# Residue replacements in a minibinder against a Deinococcus MmcQ/YjbR protein

The surface covered by the binder combines strands, loops and part of a helix, with aromatic side chains lying among charged ones. It belongs to the target, an MmcQ/YjbR family DNA-binding protein from Deinococcus. All structures and outcomes described here are computed predictions, not experimental measurements.

Target sequence: MKLVSELRSMCAAFPGSRETFPFDHQNLVFKVGGEDRDTHNLAGIWKMYAMVNITEDPLRLLVKCDRVRSAALREQFPAIHPAAYFGGHWIFLPLDGTLPGGLVEELLRTSYQVVVTKSLPGRIRERLSAC

Starting minibinder, 89 residues: GLVVFVLPDEKKLKNYDDRRGMEELVKVLAEKAEELGDREVHEVDVDGKKIPIEVEVLKRSEDGLKVLLRFPSGEEVEALVPIEPEDEQ

In silico complex, binder last:
């Protein structure tokens, strides 16, 4: 995983995934969610699971990661950096080919899954699982 | 639970007090991002001295803020402050 096009392609395959530029024209955010009909929220509930500044070279991918796993990853791979002061739940992955093959893809998929499990209402989560 | 990230261009923060002030400001933003006004001055404590850092909100979105930080040295740095809402239960 080294290109924005590869990242977009993988994320588009995740159920309920959308992309947006909420801050500017550089920072691409990937969200997962859907409408919440039980609360009449037709705009939906959408939670970030990844972000990338598409103007950086090399790219670095922001993903959500369990705190314990994040600490282990950062110890094993010094190029992985925390994005938050406390907790370590968000990490930057360099997309420069220095990480083991498949690790970026695994951590991206895990970030999507963590956000679906921890951050979405059960009704939305169930719809995503049925896909 | 808020998760706040500050993504400055570290090369622009060559002044020691500015770098240390940024580190302390991140803690303030982690607590105040949802209530941050359009332009505020936040004093942070670096080695016993108060450093005023001006925070101007350039963009508000449901995903967080884009801000401009102004330091006493005259340096200006853009930063992103992503905000995660509390988990659903």
């Amino acid at each position: 995983m080294k290109l924005v096009s590869e990242l977009r392609s993988m994320c588009a395959a995740f159920p309920g995934s959308r992309e947006t530029f909420p801050f500017d024209h550089q920072n691409l955010v990937f969200k997962v969610g859907g409408e919440d009909r039980d609360t009449h929220n037709l705009a939906g509930i959408w939670k970030m699971y990844a972000m990338v500044n598409i103007t950086e070279d090399p790219l670095r991918l922001l993903v959500k990661c369990d705190r314990v796993r994040s600490a282990a990853l950062r110890e094993q791979f010094p190029a992985i950096h925390p994005a938050a002061y406390f907790g370590g739940h968000w990490i930057f992955l360099p997309l420069d080919g220095t990480l083991p093959g498949g690790l970026v893809e695994e951590l991206l998929r895990t970030s999507y899954q963590v956000v679906v499990t921890k951050s979405l209402p059960g009704r939305i989560r169930e719809r995503l699982s049925a896909c | 639970g808020l998760v706040v990230f500050v993504l400055p261009d570290e090369k622009k923060l060559k002044n020691y007090d500015d770098r240390r002030g940024m580190e302390e400001l991140v803690k303030v933003l982690a607590e105040k991002a949802e209530e941050l006004g359009d332009r505020e001055v936040h004093e942070v404590d670096v080695d016993g001295k108060k450093i005023p850092i001006e925070v101007e909100v350039l963009k508000r979105s449901e995903d967080g803020l884009k801000v401009l930080l102004r330091f006493p040295s005259g340096e200006e740095v853009e930063a992103l402050v992503p905000i995660e809402p509390e988990d659903e239960q």

At the outset, binder strands 3 to 5 and an intervening loop meet target P22, F23, D24 and K31. Binder strand 1 lies against target W90 and F92, helix 2 reaches target Y85, and the tail rests near target S119. Each trial modifies the template, meaning the best design so far, and is compared with it.

## Trial 1: K27→V

K27→V, in binder helix 2, leaves predicted affinity about the same. The lysine only grazes target Y85, whereas valine rests against target F86. This new contact brings no evident advantage, and the starting design remains the template.

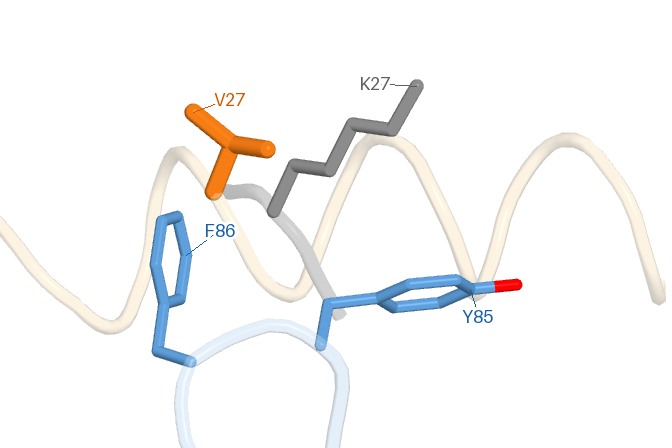
K27→V beside target Y85 and F86, with the old side chain gray, the new one orange and target residues blue. In every panel, a dashed line is a polar contact in that particular model; the text follows the consensus of the predictions, so the two can differ.

## Trial 2: S61→L

S61→L, in binder strand 3, is predicted to impair binding. Serine sits against target P22, but the leucine variant cannot be placed reliably on the target. A larger, branched side chain may crowd this loop, and it also removes a hydroxyl capable of hydrogen bonding.

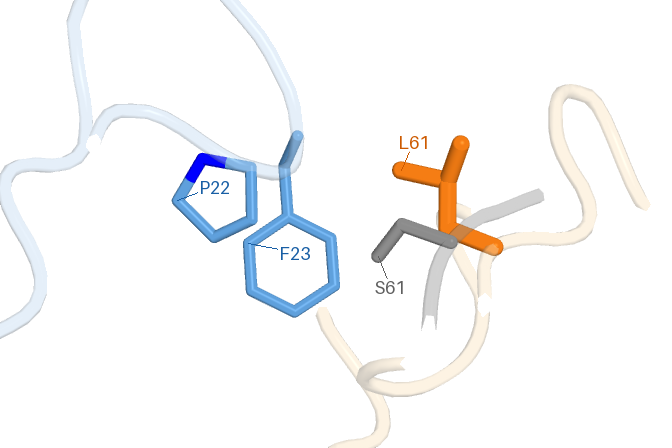
S61→L beside target P22 and F23.

## Trial 3: K27→V + D63→Q

With K27→V + D63→Q, predicted affinity is essentially unchanged. Binder loop residue D63 contacts target P22 and F23 and forms a salt bridge with target K31; glutamine retains only the proline contact. The binder settles differently, and its V27 finds no lasting partner. The salt bridge appears dispensable in this setting.

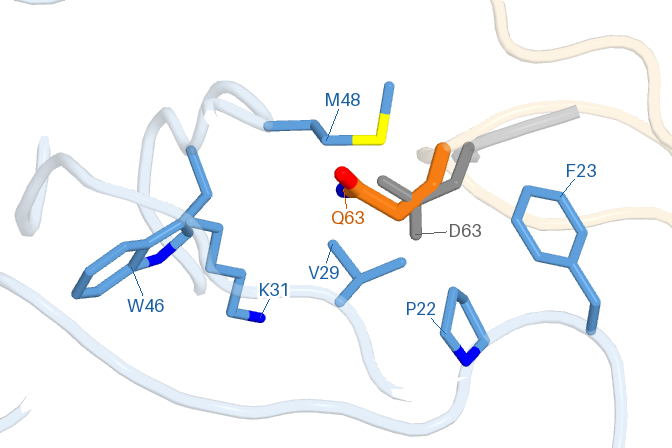
D63→Q with nearby target residues, including P22, F23 and K31.

## Trial 4: G64→V

The G64→V variant is predicted to bind more weakly. Glycine, in binder strand 4, lies just within reach of target F23, and with valine no dependable arrangement of the complex emerges. Valine may lack room, or may resist a backbone conformation that glycine adopts easily.

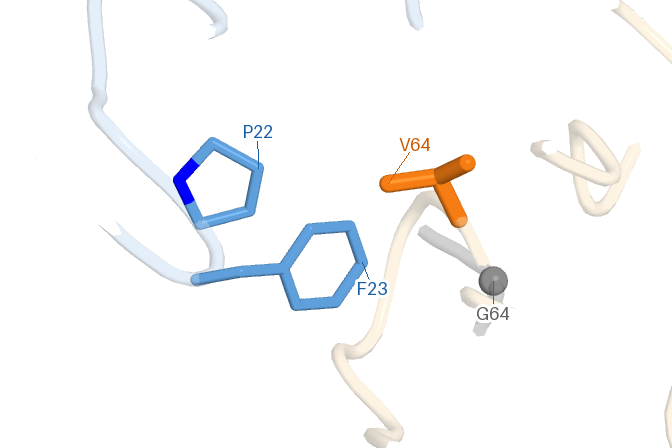
G64→V beside target P22 and F23.

## Trial 5: K59→F

K59→F yields neither a predicted gain nor a loss. At this position in binder strand 3, both side chains lie against target F23. The hydrocarbon portion of lysine probably already supplies much of the cover that a ring can offer.

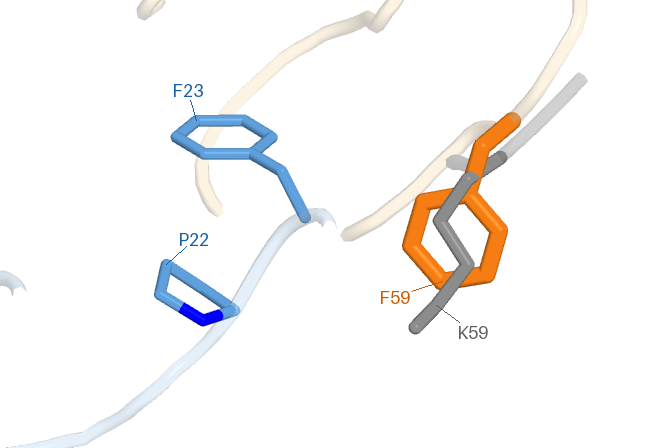
K59→F beside target P22 and F23.

## Trial 6: K59→R + L65→Q

K59→R + L65→Q produces a large predicted loss of affinity. In the template, binder K59 contacts target F23, and binder L65, in strand 4, brushes the same ring. The variant has no reliable placement. Exchanging leucine for a polar amide might unsettle these strands, but this trial cannot separate the two replacements.

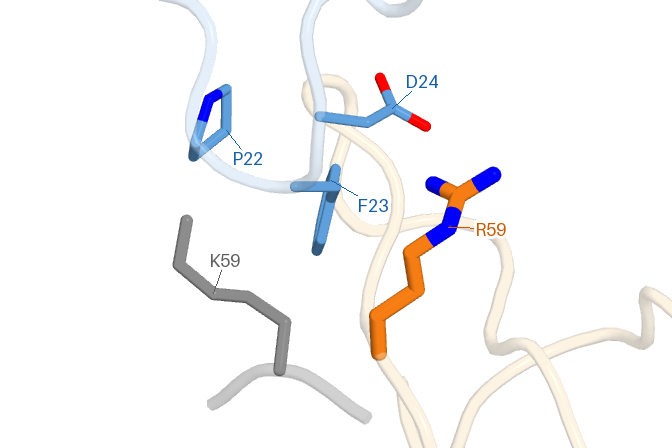
K59→R near target P22, F23 and D24, with the variant superimposed on the template's pose.

## Trial 7: F5→V + L80→M

Predicted affinity holds steady with F5→V + L80→M. In binder strand 1, F5 contacts target L62, A83, A84 and W90, whereas valine merely skims the alanines. In binder strand 5, methionine preserves the contacts of L80 with target F23 and N27 and adds target M51. The effects may cancel, or both may be small.

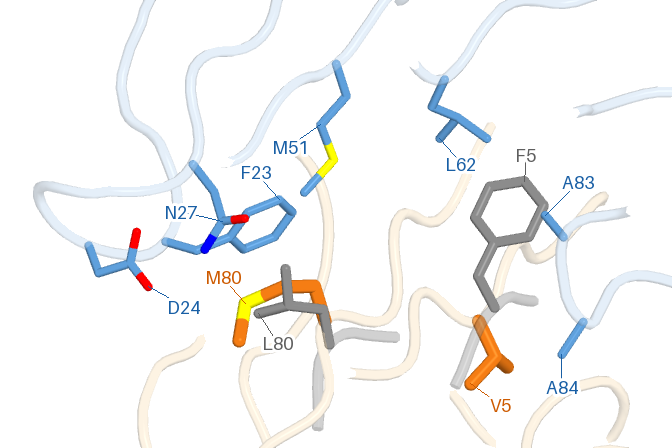
F5→V + L80→M among target residues including F23, N27, M51, L62, A83 and A84.

## Trial 8: E31→R

E31→R reverses a charge in binder helix 2 with no appreciable effect on predicted binding. Neither side chain engages the target consistently, which plausibly explains the tolerance.

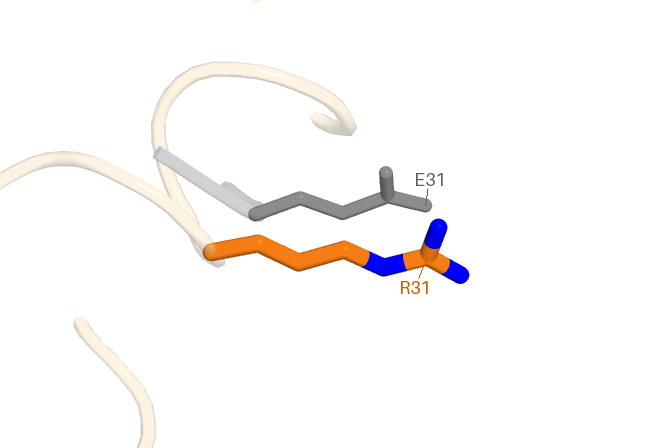
E31→R, with no target residue near enough to be drawn.

## Trial 9: G64→Y + D87→Q

Predicted affinity is much lower with G64→Y + D87→Q. In the template's tail, D87 leans on target K118 and hydrogen bonds to target S119, while binder G64 borders target F23. The variant's position is too uncertain for contacts to be assigned. Added bulk in strand 4, lost charge in the tail, or both could be responsible.

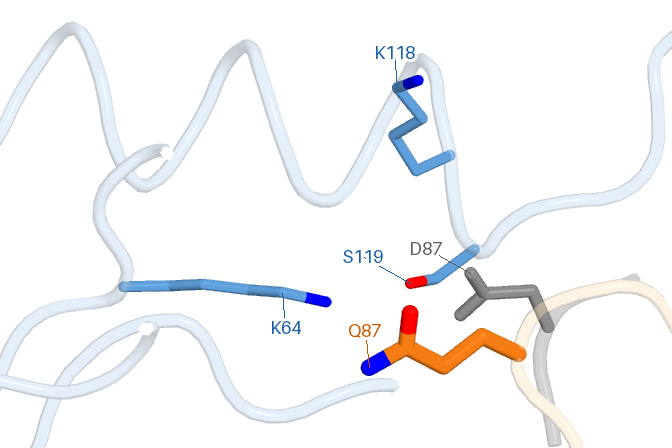
D87→Q near target K64, K118 and S119, with the variant superimposed on the template's pose.

## Trial 10: M22→E + P82→F

M22→E + P82→F is expected to enhance affinity, and this variant becomes the template. In binder strand 5, proline scarcely reaches target F23, M48 and M51, whereas phenylalanine nestles against all three. An aromatic ring suits this hydrophobic patch, whose flexible methionines can adapt around it.

Position 22, in binder helix 2, has no persistent target contact before or after. The contacts therefore point toward F82, although the paired replacements leave the credit unresolved. Elsewhere, the backbone of binder L7 gains a hydrogen bond to target R60.

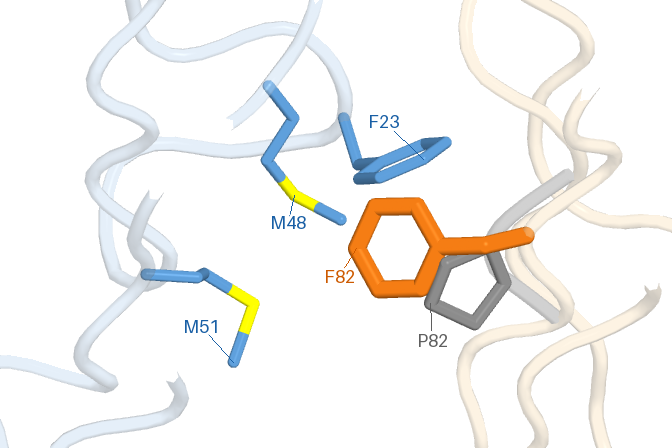
P82→F beside target F23, M48 and M51.

## Trial 11: G64→Y + D87→F

G64→Y + D87→F is expected to reduce affinity sharply. The tyrosine does contact target P22 and F23, but the binder moves and its S61 loses contact with target P22. In the current template, D87 forms a salt bridge with target K64 as well as its hydrogen bond to target S119; phenylalanine can make neither. Both displacement at the target loop and lost polar pairing are plausible causes.

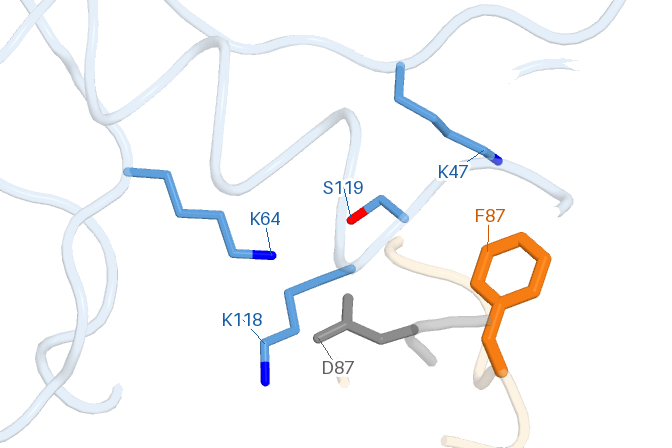
D87→F beside target K47, K64, K118 and S119.

## Trial 12: K59→R

K59→R alone is predicted to bind about as tightly as the template. Arginine lies against target F23, as lysine does. This suggests that L65→Q, or the combination, causes the loss in trial 6, although the templates differ.

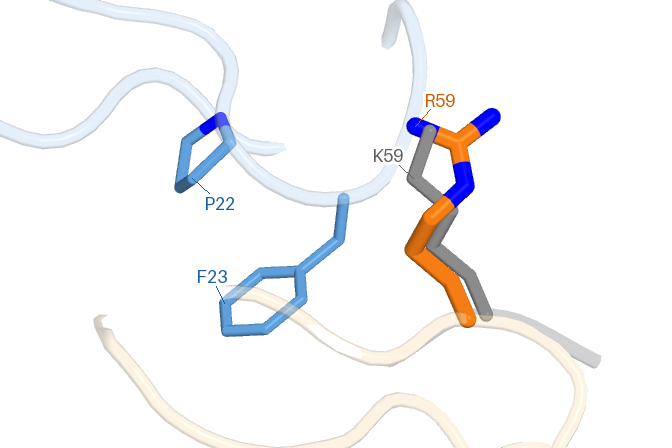
K59→R beside target P22 and F23.

## Trial 13: K27→I + F82→L

K27→I + F82→L makes little difference to predicted affinity. Binder position 27 trades target Y85 for F86, and the leucine retains target F23 and M51 while losing M48. An aliphatic side chain thus seems adequate at binder position 82, unless the isoleucine compensates. The template keeps K27 and F82.

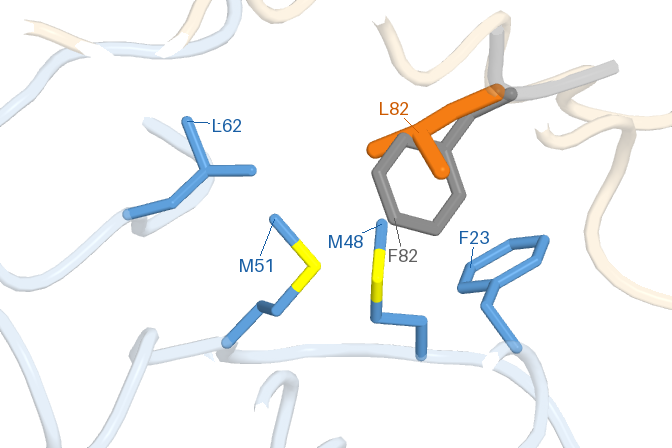
F82→L beside target F23, M48, M51 and L62.

## Trial 14: F5→H

F5→H is predicted to improve binding and is carried forward. In the outgoing template, F5 has only glancing contact with target A83 and A84. Histidine instead lies against target F86, and the binder repositions: its L7 meets target F86 and F92, and its P8 meets target Y85. In exchange, binder V4 and V6 leave target W90 and F92, and the hydrogen bond to target R60 disappears. The smaller, more polar ring may help by allowing strand 1 to sit along the target's aromatic loop.

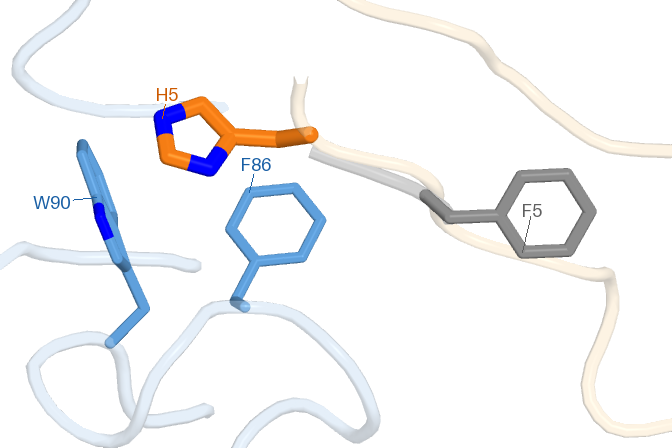
F5→H near target F86 and W90, with the previous binder superimposed on the new pose.

## Trial 15: D17→L

Predicted affinity is higher with D17→L, which joins the template. Neither residue at this binder loop position makes sustained contact with the target, so direct contacts do not explain the gain. Elsewhere, binder V6 acquires a backbone-to-backbone hydrogen bond with target Y85, and binder E22 comes to rest on that tyrosine. Salt bridges from binder E10 and E84 to target R60 and K47, respectively, are lost. An indirect effect on the seating of strand 1 and helix 2 is possible.

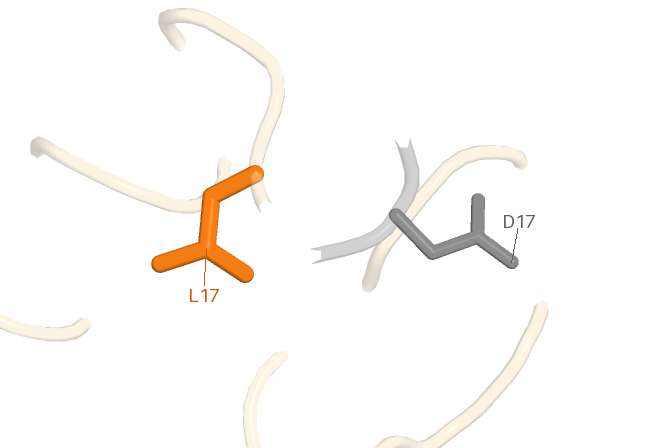
D17→L, with the previous binder superimposed on the new pose and no target residue near enough to be drawn.

## Trial 16: L80→R

L80→R leaves predicted binding much as it is. From binder strand 5, arginine maintains contact with target F23, forms a salt bridge with target D24 and hydrogen bonds to target Q26 and N27. The cost of stripping water from a charged group may offset these bonds, and binder F82 also loses target M48. The template retains leucine.

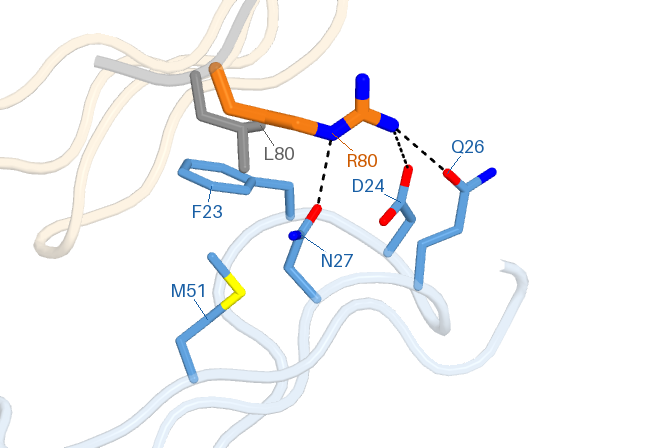
L80→R beside target F23, D24, Q26, N27 and M51.

## Trial 17: R19→E + K66→L

R19→E + K66→L brings a predicted loss of affinity. In binder helix 2, glutamate forfeits the hydrogen bond that R19 makes to target Y85, and the backbone bond from binder V6 to that tyrosine also goes. In binder strand 4, leucine still covers target F23 but cannot replace the salt bridge of K66 with target D24, which now lies near the like-charged binder E78. Either site could account for the result.

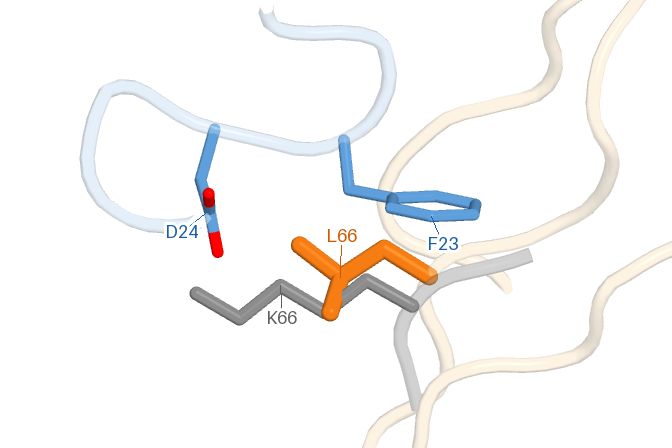
K66→L beside target F23 and D24.

## The design carrying F5→H + D17→L + M22→E + P82→F

The best design overall is the template established in trial 15. It is predicted to bind far more tightly than the starting design, and its interface is modelled with confidence.

Final sequence: GLVVHVLPDEKKLKNYLDRRGEEELVKVLAEKAEELGDREVHEVDVDGKKIPIEVEVLKRSEDGLKVLLRFPSGEEVEALVFIEPEDEQ

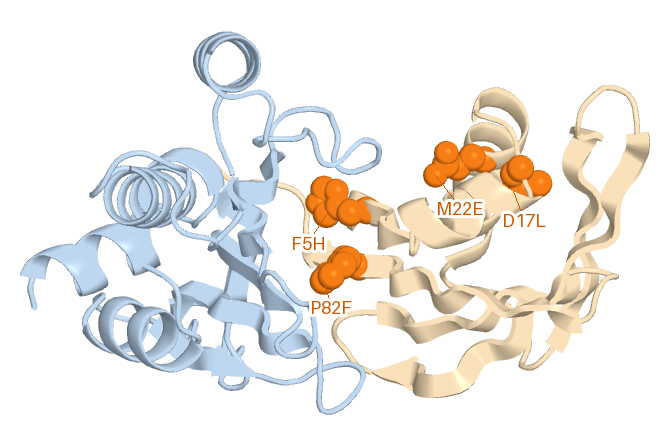
The final complex, with the target pale blue, the binder pale orange and the side chains of F5→H + D17→L + M22→E + P82→F as orange spheres.

## What this target wants from a binder

The predictions favor nonpolar cover over two aromatic regions. Around target F23, M48 and M51, binder position 82 suits a substantial hydrophobic residue, phenylalanine or apparently leucine. Binder positions 59 and 80 accept varied side chains that still reach target F23, with no predicted reward for extra contacts. At target Y85 and F86, the favored arrangement has binder H5, L7 and P8 against the rings, a backbone bond from binder V6 and support from helix 2. Leucine is preferred to aspartate at binder position 17, although it lies outside the interface.

Around these regions, the favored design pairs binder K66 with target D24, binder R19 with target Y85, and binder D87 with target K47, K64 and S119. The evidence for keeping these two basic residues and the acid comes only from paired replacements, as does the warning against glutamine at binder position 65. The clearest constraint lies beside target P22 and F23, where the predictions favor keeping binder S61 and G64 small and avoiding bulky side chains.